Scientist: The target is a DUF427 domain-containing protein, with this sequence: MITATFYGQVIARSGQTVYLEGNHYFPRESLVPGTLENSWVRTLCFWKGVARYHHVRAGDHRAPNAAWSYPRPTPLARMIKGHVAFAPGGGVIVSGARP

The starting design is a 94-residue minibinder: SEKERALRRFDEAVEDAMEIIDQAADKLDRGEGLSRSDVAEGARRLGAMAEAAQRFYVAARRSGDPKAHFARDYARNVRIHSQMMLAAFIRNYQ

The two are predicted to dock like this:
């Protein structure tokens, strides 16, 4: 079970994360509703596709561009479609042990 | 706004480019190489994506968005990585 917390609030928890390049990718449905705000920030990874960034919020706290997803991943990265990762050092703490 | 329209066009160009990449990957999974036509279409869609990212940067700058420098950096990133993807198309040309 992998858990993401932001200022002491659980914002995602799942036993179904995909671990890729040192990041846990949470199923989008495992996030607490309202946690993600749209951002215009994009980056391109040549083998994952275009990352869409999100601001993270819980209560009165907000971390700009602290999450990303690949809504249209390349075939090599299909496993992370529908998933969200959180930026290290953005205030979101990802914890838990692999089964 | 001009910035919002430019972002929508960039997102659309991304979807178009990813579709052609998916089609190419399917051919390679079947043991097929890429045709000259596949390479040409890949180049067109990857180029259009990079250009749309640049147009988004220009629109963000014109809007007075204080974060326009980030849009510039992302447009550069898209250009570089689209060239890497194109090189993969060329490598698989029969």
């Amino acid at each position: 079970m992998i858990t993401a917390t932001f200022y002491g609030q659980v914002i995602a928890r799942s036993g179904q994360t995909v671990y890729l390049e040192g990041n846990h990718y949470f199923p989008r449905e495992s996030l607490v509703p309202g946690t993600l705000e749209n951002s215009w920030v994009r980056t391109l990874c040549f083998w994952k596709g275009v990352a869409r960034y999100h601001h993270v919020r819980a209560g009165d706290h907000r971390a700009p561009n602290a999450a990303w997803s690949y809504p249209r991943p390349t075939p090599l990265a299909r496993m992370i479609k529908g998933h969200v990762a959180f930026a290290p050092g953005g205030g979101v703490i990802v914890s838990g042990a692999r089964p | 706004s001009e910035k919002e329209r430019a972002l929508r066009r960039f997102d659309e160009a991304v979807e178009d480019a990813m579709e052609i990449i998916d089609q190419a990957a399917d051919k390679l999974d079947r043991g097929e190489g890429l045709s000259r036509s596949d390479v040409a279409e890949g180049a067109r869609r990857l180029g259009a994506m990079a250009e749309a990212a640049q147009r988004f940067y220009v629109a963000a700058r014109r809007s007075g968005d204080p974060k326009a420098h980030f849009a510039r950096d992302y447009a550069r990133n898209v250009r570089i990585h689209s060239q890497m993807m194109l090189a993969a198309f060329i490598r698989n040309y029969q």

Where do they meet?

Colleague: The structures and binding effects here are all computed, not measured. Binder helix 1 runs from target W40 and R42, past V50 and R72, to P75. Helix 3 follows the target from W40 through a short strand to F46, while helix 2 and the following loop help surround target W40.

Scientist: What happens with D11->T and F56->L?

Colleague: Predicted binding is weaker, so the starting design remains the current lead. D11 in helix 1 forms a salt bridge with target R42, and F56 in helix 2 rests against target W40. Losing the charge, the aromatic ring or both could matter, but the variant cannot be placed reliably on the target.

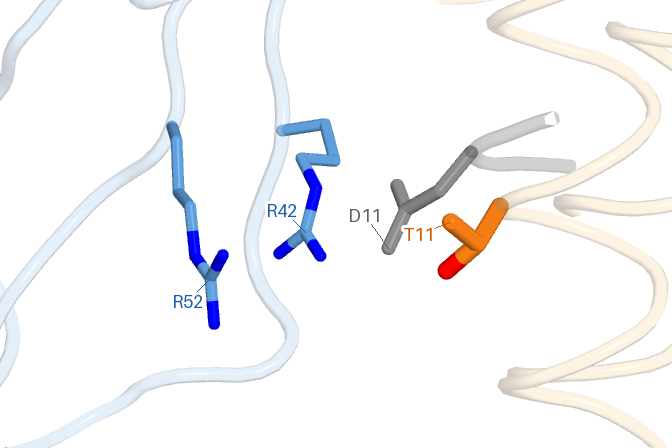
D11->T with target R42 and R52, showing the old side chain in gray, the new one in orange and target residues in blue. The close-ups each come from a single predicted structure, whose polar contacts are dashed; the discussion ignores those that don't recur across predictions.

Scientist: And D22->K with A71->E?

Colleague: This variant is predicted to bind more weakly and is dropped. D22 in helix 1 grazes target P75 and R78, and A71 in helix 3 sits against target W40. Lysine might repel the arginine, or glutamate might be costly to bury by the tryptophan. With no dependable model of the complex, both remain guesses.

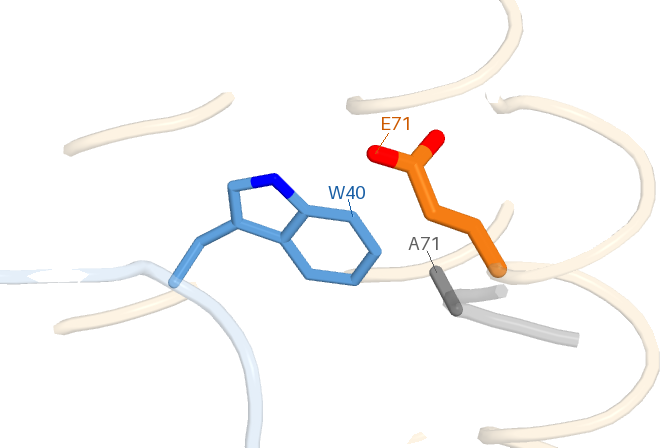
A71->E with target W40.

Scientist: What does H81->F do in helix 3?

Colleague: Predicted binding is much stronger, and this becomes the current lead. Histidine touches target L44, C45 and F46 and hydrogen-bonds to the F46 backbone. Phenylalanine lies against target L44, F46 and T74, and binder N77 and I80 now meet target F46 too. A nonpolar ring probably suits this greasy patch well enough to outweigh the lost contacts, which include the backbone hydrogen bond from binder N77 to target L44.

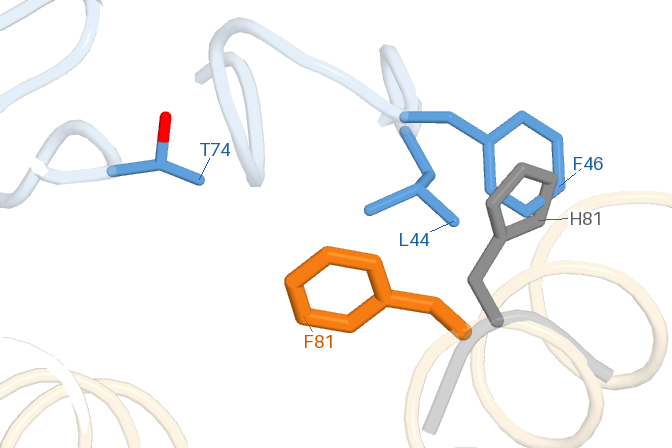
H81->F with target L44, F46 and T74, the old binder overlaid on the new pose.

Scientist: How about Y74->F and N77->D, in the same helix?

Colleague: The pair is predicted to bind more tightly, and both are carried forward. In the preceding lead, Y74 touches only target T43, whereas F74 reaches target R42, T43, L44 and V50. D77 keeps asparagine's contacts with target L44 and F46, and binder F10 leaves target R42. Removing the hydroxyl may let the ring settle along the strand, but the two mutations' effects cannot be separated.

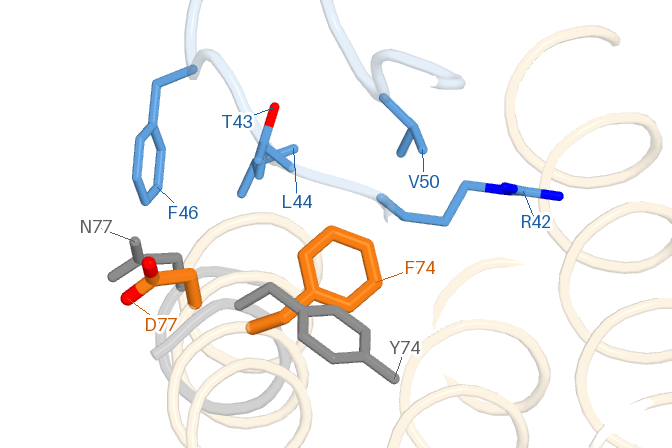
Y74->F and N77->D with target R42, T43, L44, F46 and V50.

Scientist: What about F70->I?

Colleague: Predicted binding is about the same, so F70 stays. This helix 3 phenylalanine has no consistent partner in the current lead, while isoleucine reaches target W40. An added contact need not bring a benefit.

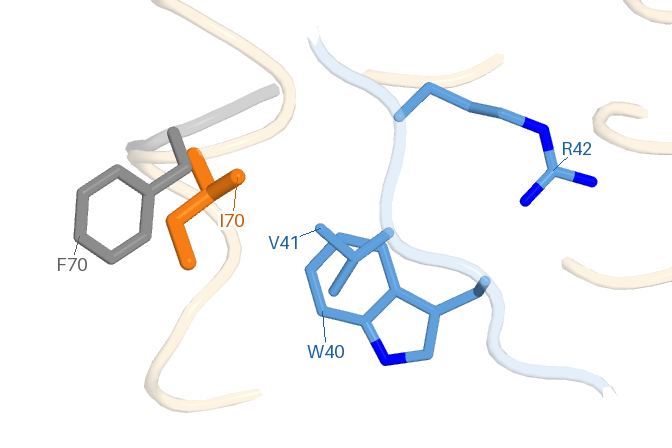
F70->I with target W40, V41 and R42.

Scientist: And M18->W, in helix 1?

Colleague: Predicted binding is far weaker, and methionine is retained. M18 lies against target R72. Tryptophan spreads over target G49, R72, P73 and T74, hydrogen-bonding to the backbone of R72 and P73. However, binder F10, E15 and I21 lose their packing against target V50, R72 and P75, respectively. The bulky ring may gain its contacts by displacing the rest of the helix.

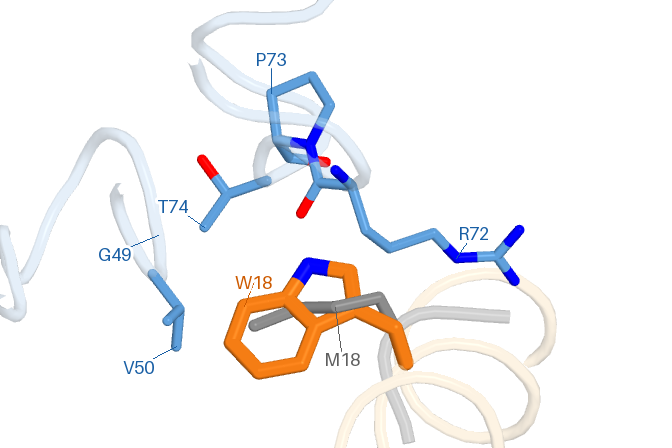
M18->W with target G49, V50, R72, P73 and T74.

Scientist: What comes of A60->V with F74->L?

Colleague: This variant is predicted to bind more tightly and becomes the current lead. In helix 2, valine reaches target W40, where alanine has no lasting contact. L74 keeps target R42 and T43 but gives up L44 and V50. Binder F10 returns to target R42, and binder F70 meets target W40. Fuller packing around the tryptophan may help, as may the smaller residue at binder position 74, but neither is tested alone.

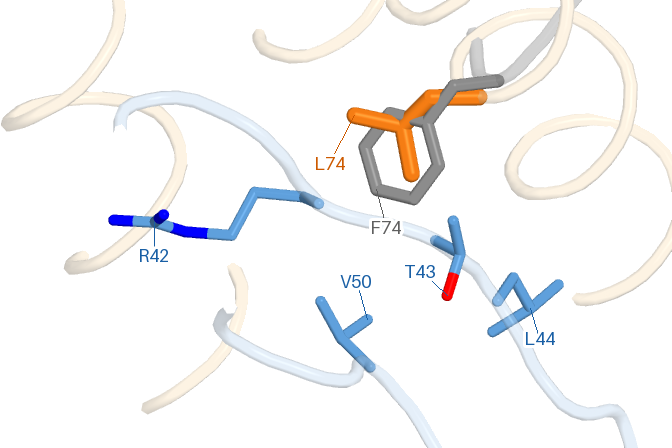
F74->L with target R42, T43, L44 and V50.

Scientist: How does M18->R fare?

Colleague: It is predicted to bind far more weakly, so M18 stays. Both side chains touch target R72 and T74, but with arginine, binder I21 and A25 leave target P75 and binder D22 loses its salt bridge to target R78. A positive charge beside target R72 may be unfavorable. As with tryptophan, a larger residue here seems to unseat helix 1.

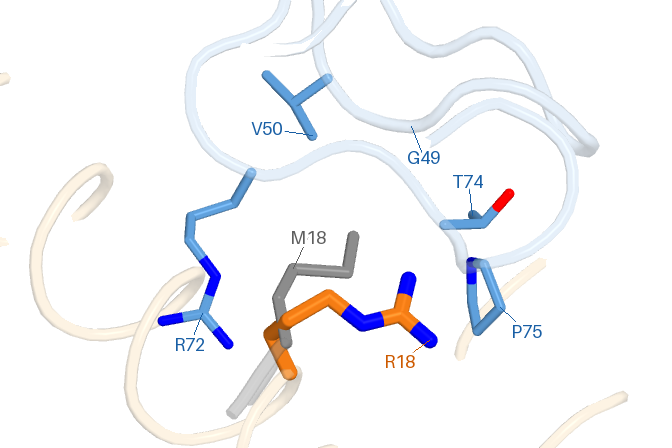
M18->R with target G49, V50, R72, T74 and P75.

Scientist: What about K3->G and D26->E, at opposite ends of helix 1?

Colleague: Predicted binding is essentially unchanged, and neither is kept. Glycine removes a glancing contact with target W40. E26 lacks aspartate's salt bridge to target R78, and binder D22 loses its bridge there too. Those ion pairs may contribute little, perhaps because water competes for them.

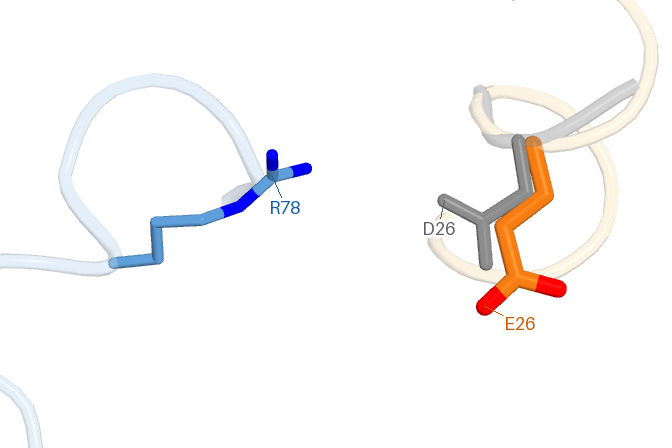
D26->E with target R78.

Scientist: And D22->E alone?

Colleague: Predicted binding is similar, leaving the current lead in place. Aspartate pairs with target R72 and R78, while the longer glutamate pairs only with R72. Again, a bridge to target R78 appears dispensable.

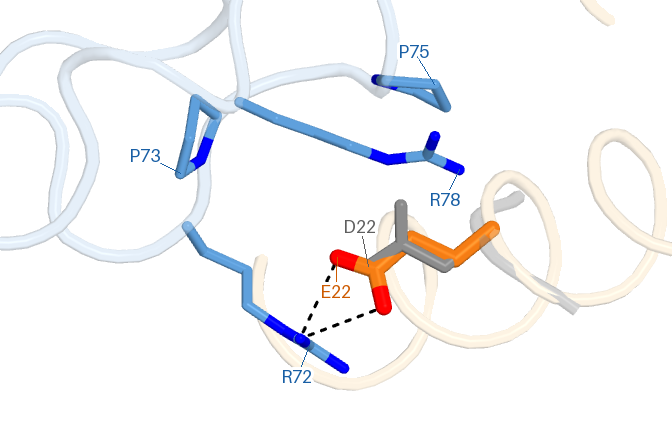
D22->E with target R72, P73, P75 and R78.

Scientist: What does K67->Q do in the loop before helix 3?

Colleague: It leaves predicted binding about level and is not adopted. Both residues lean against target W40, which suggests that this contact does not need lysine's charge. Binder F70 also picks up target V41, without evident benefit.

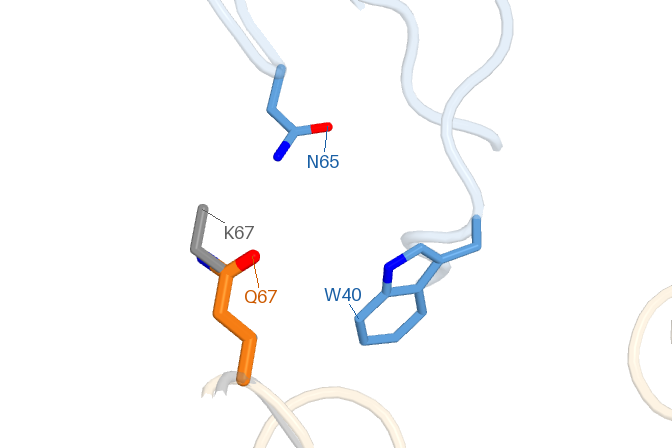
K67->Q with target W40 and N65.

Scientist: How about V14->Y with D22->S?

Colleague: Predicted binding hardly moves, so the current lead stands. V14 in helix 1 touches target V50, while tyrosine contacts target V50 and R72 and hydrogen-bonds to their backbones. Serine replaces the salt bridges of D22 with a hydrogen bond to target R72. Binder F10 loses target R42, and binder D26 loses target R78, so gains and losses may cancel.

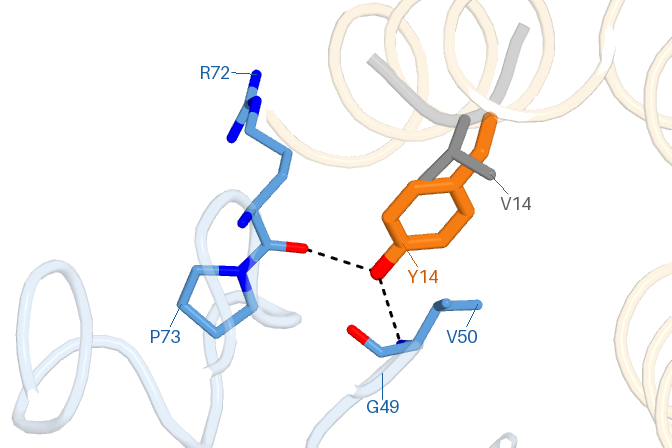
V14->Y with target G49, V50, R72 and P73.

Scientist: And I80->E with M84->V, in helix 3?

Colleague: The variant is predicted to bind about as tightly and is set aside. I80 and M84 both lie against target F46. Glutamate maintains that contact, presumably through its methylene groups, while the shorter valine only brushes the ring. This edge of the patch seems tolerant.

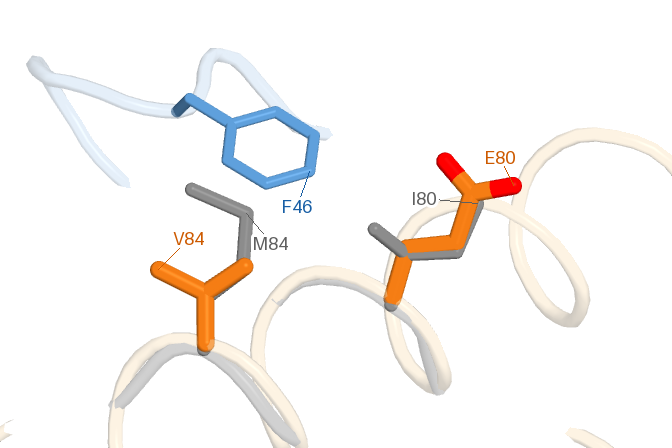
I80->E and M84->V with target F46.

Scientist: What if M84->V comes with F10->L?

Colleague: There is no clear change in predicted binding, and neither is carried forward. F10 in helix 1 contacts target R42 and V50, whereas leucine just skims R42. Valine does reach target F46 this time. The ring at binder position 10 appears optional in this combination.

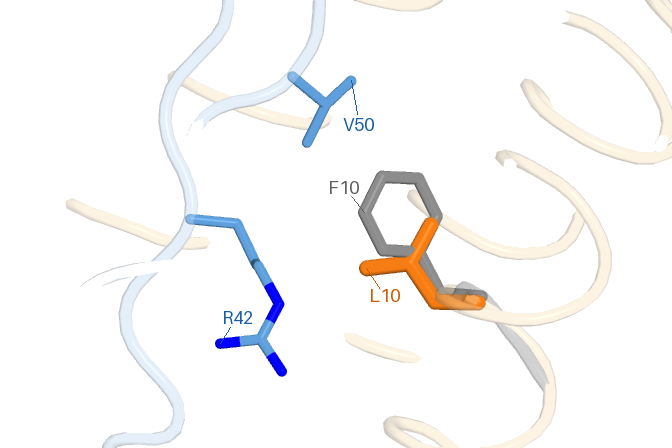
F10->L with target R42 and V50.

Scientist: What about K67->W and I80->R?

Colleague: Predicted binding is comparable, so the current lead is unchanged. Tryptophan takes over lysine's contact with target W40, and arginine takes over isoleucine's with target F46. Binder position 80 thus accepts either charge, suggesting that a stretch of hydrocarbon is enough there.

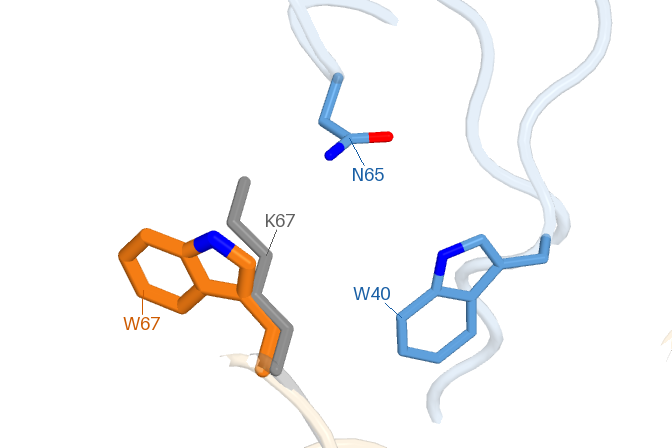
K67->W with target W40 and N65.

Scientist: And E19->M, in helix 1?

Colleague: Predicted binding stays much the same, and E19 is retained. Either side chain only grazes target R72. Binder E15 and D22 lose their salt bridges to that arginine, and the contacts do not explain why this costs so little.

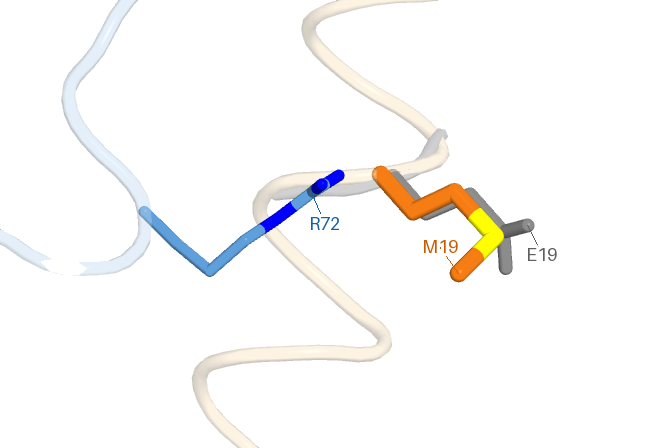
E19->M with target R72.

Scientist: How do V14->L and A25->W fare together?

Colleague: They make no appreciable difference to predicted binding and are not kept. Leucine touches target V50 as valine does. Near the end of helix 1, tryptophan keeps alanine's contact with target P75 and adds L76. Binder F70 gains target V41, while binder F10 loses target R42. There seems to be room for the extra bulk, but no net reward.

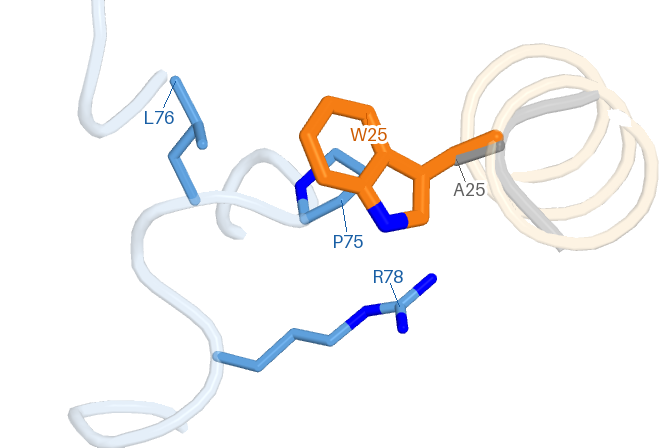
A25->W with target P75, L76 and R78.

Scientist: What happens with K3->M and V78->Y?

Colleague: Predicted binding is much weaker, and both are rejected. Methionine rests on target W40, which lysine only brushes. In helix 3, V78 scarcely reaches target L44, while tyrosine presses against target L44 and V50. Binder F10 then loses target V50, and binder F81 loses target T74. Tyrosine may crowd its neighbors out of position, though a contribution from M3 cannot be excluded.

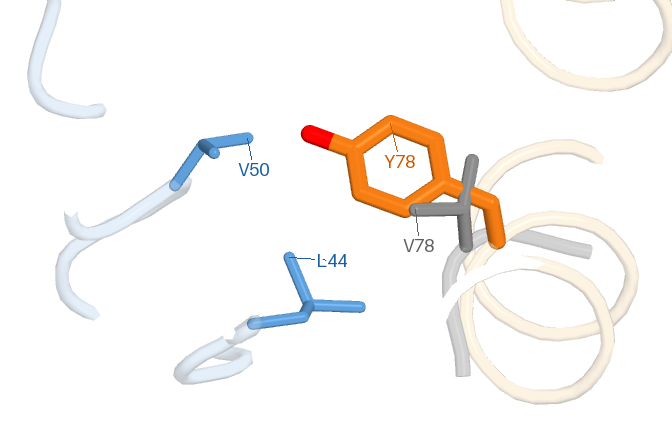
V78->Y with target L44 and V50.

Scientist: And K3->F with F81->I?

Colleague: This variant is predicted to bind more weakly, so the current lead holds. F3 makes fuller contact with target W40 than lysine does. I81 keeps target L44 and F46 but misses T74, and binder I80 and M84 both leave target F46. A branched side chain may fill this patch less well than a flat, nonpolar ring, although the paired mutation leaves the cause uncertain.

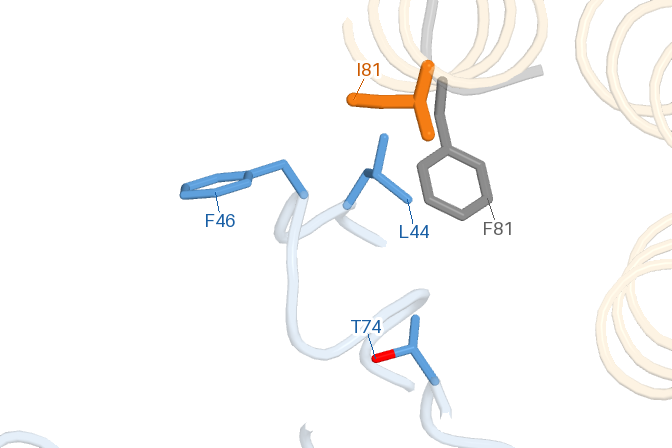
F81->I with target L44, F46 and T74.

Scientist: Which design comes out best overall?

Colleague: The one carrying A60->V, Y74->L, N77->D and H81->F. It is predicted to bind far more tightly than the start, and its interface is modelled with confidence. Its sequence is: SEKERALRRFDEAVEDAMEIIDQAADKLDRGEGLSRSDVAEGARRLGAMAEAAQRFYVAVRRSGDPKAHFARDLARDVRIFSQMMLAAFIRNYQ

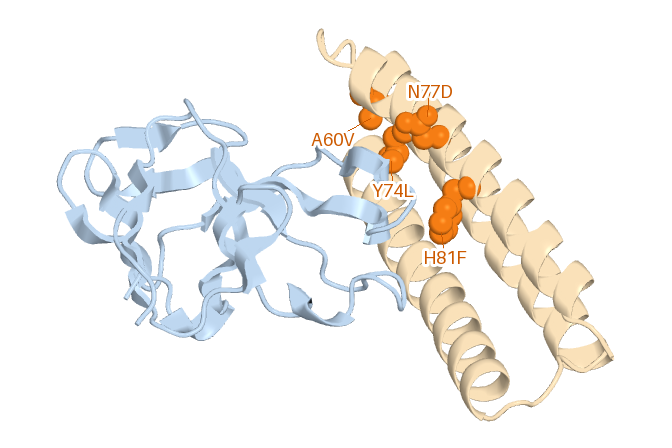
The whole final complex, with the target in pale blue, the binder in pale orange and side chains that differ from the start as orange spheres.

Scientist: So what does this target want from a binder?

Colleague: The predictions most clearly favor a nonpolar aromatic ring at binder position 81, against target L44, F46 and T74, and a flexible, uncharged methionine at 18, against target R72 and T74. They also favor valine at 60 beside target W40, leucine at 74 along the target strand and aspartate at 77, though the evidence for these comes from paired mutations. Binder D11, facing target R42 and R52, and binder F56, on target W40, are worth keeping, since replacing them together weakens predicted binding.

Binder positions 14, 25, 67, 70, 80 and 84 tolerate the substitutions tried, and individual salt bridges to target R72 and R78 seem expendable. The predictions argue against extra bulk or positive charge at binder position 18 and, less certainly, against a large ring at 78 or lysine at 22 combined with glutamate at 71. Overall, they favor side chains that fit their own patch while leaving the rest of helices 1 and 3 seated on the target.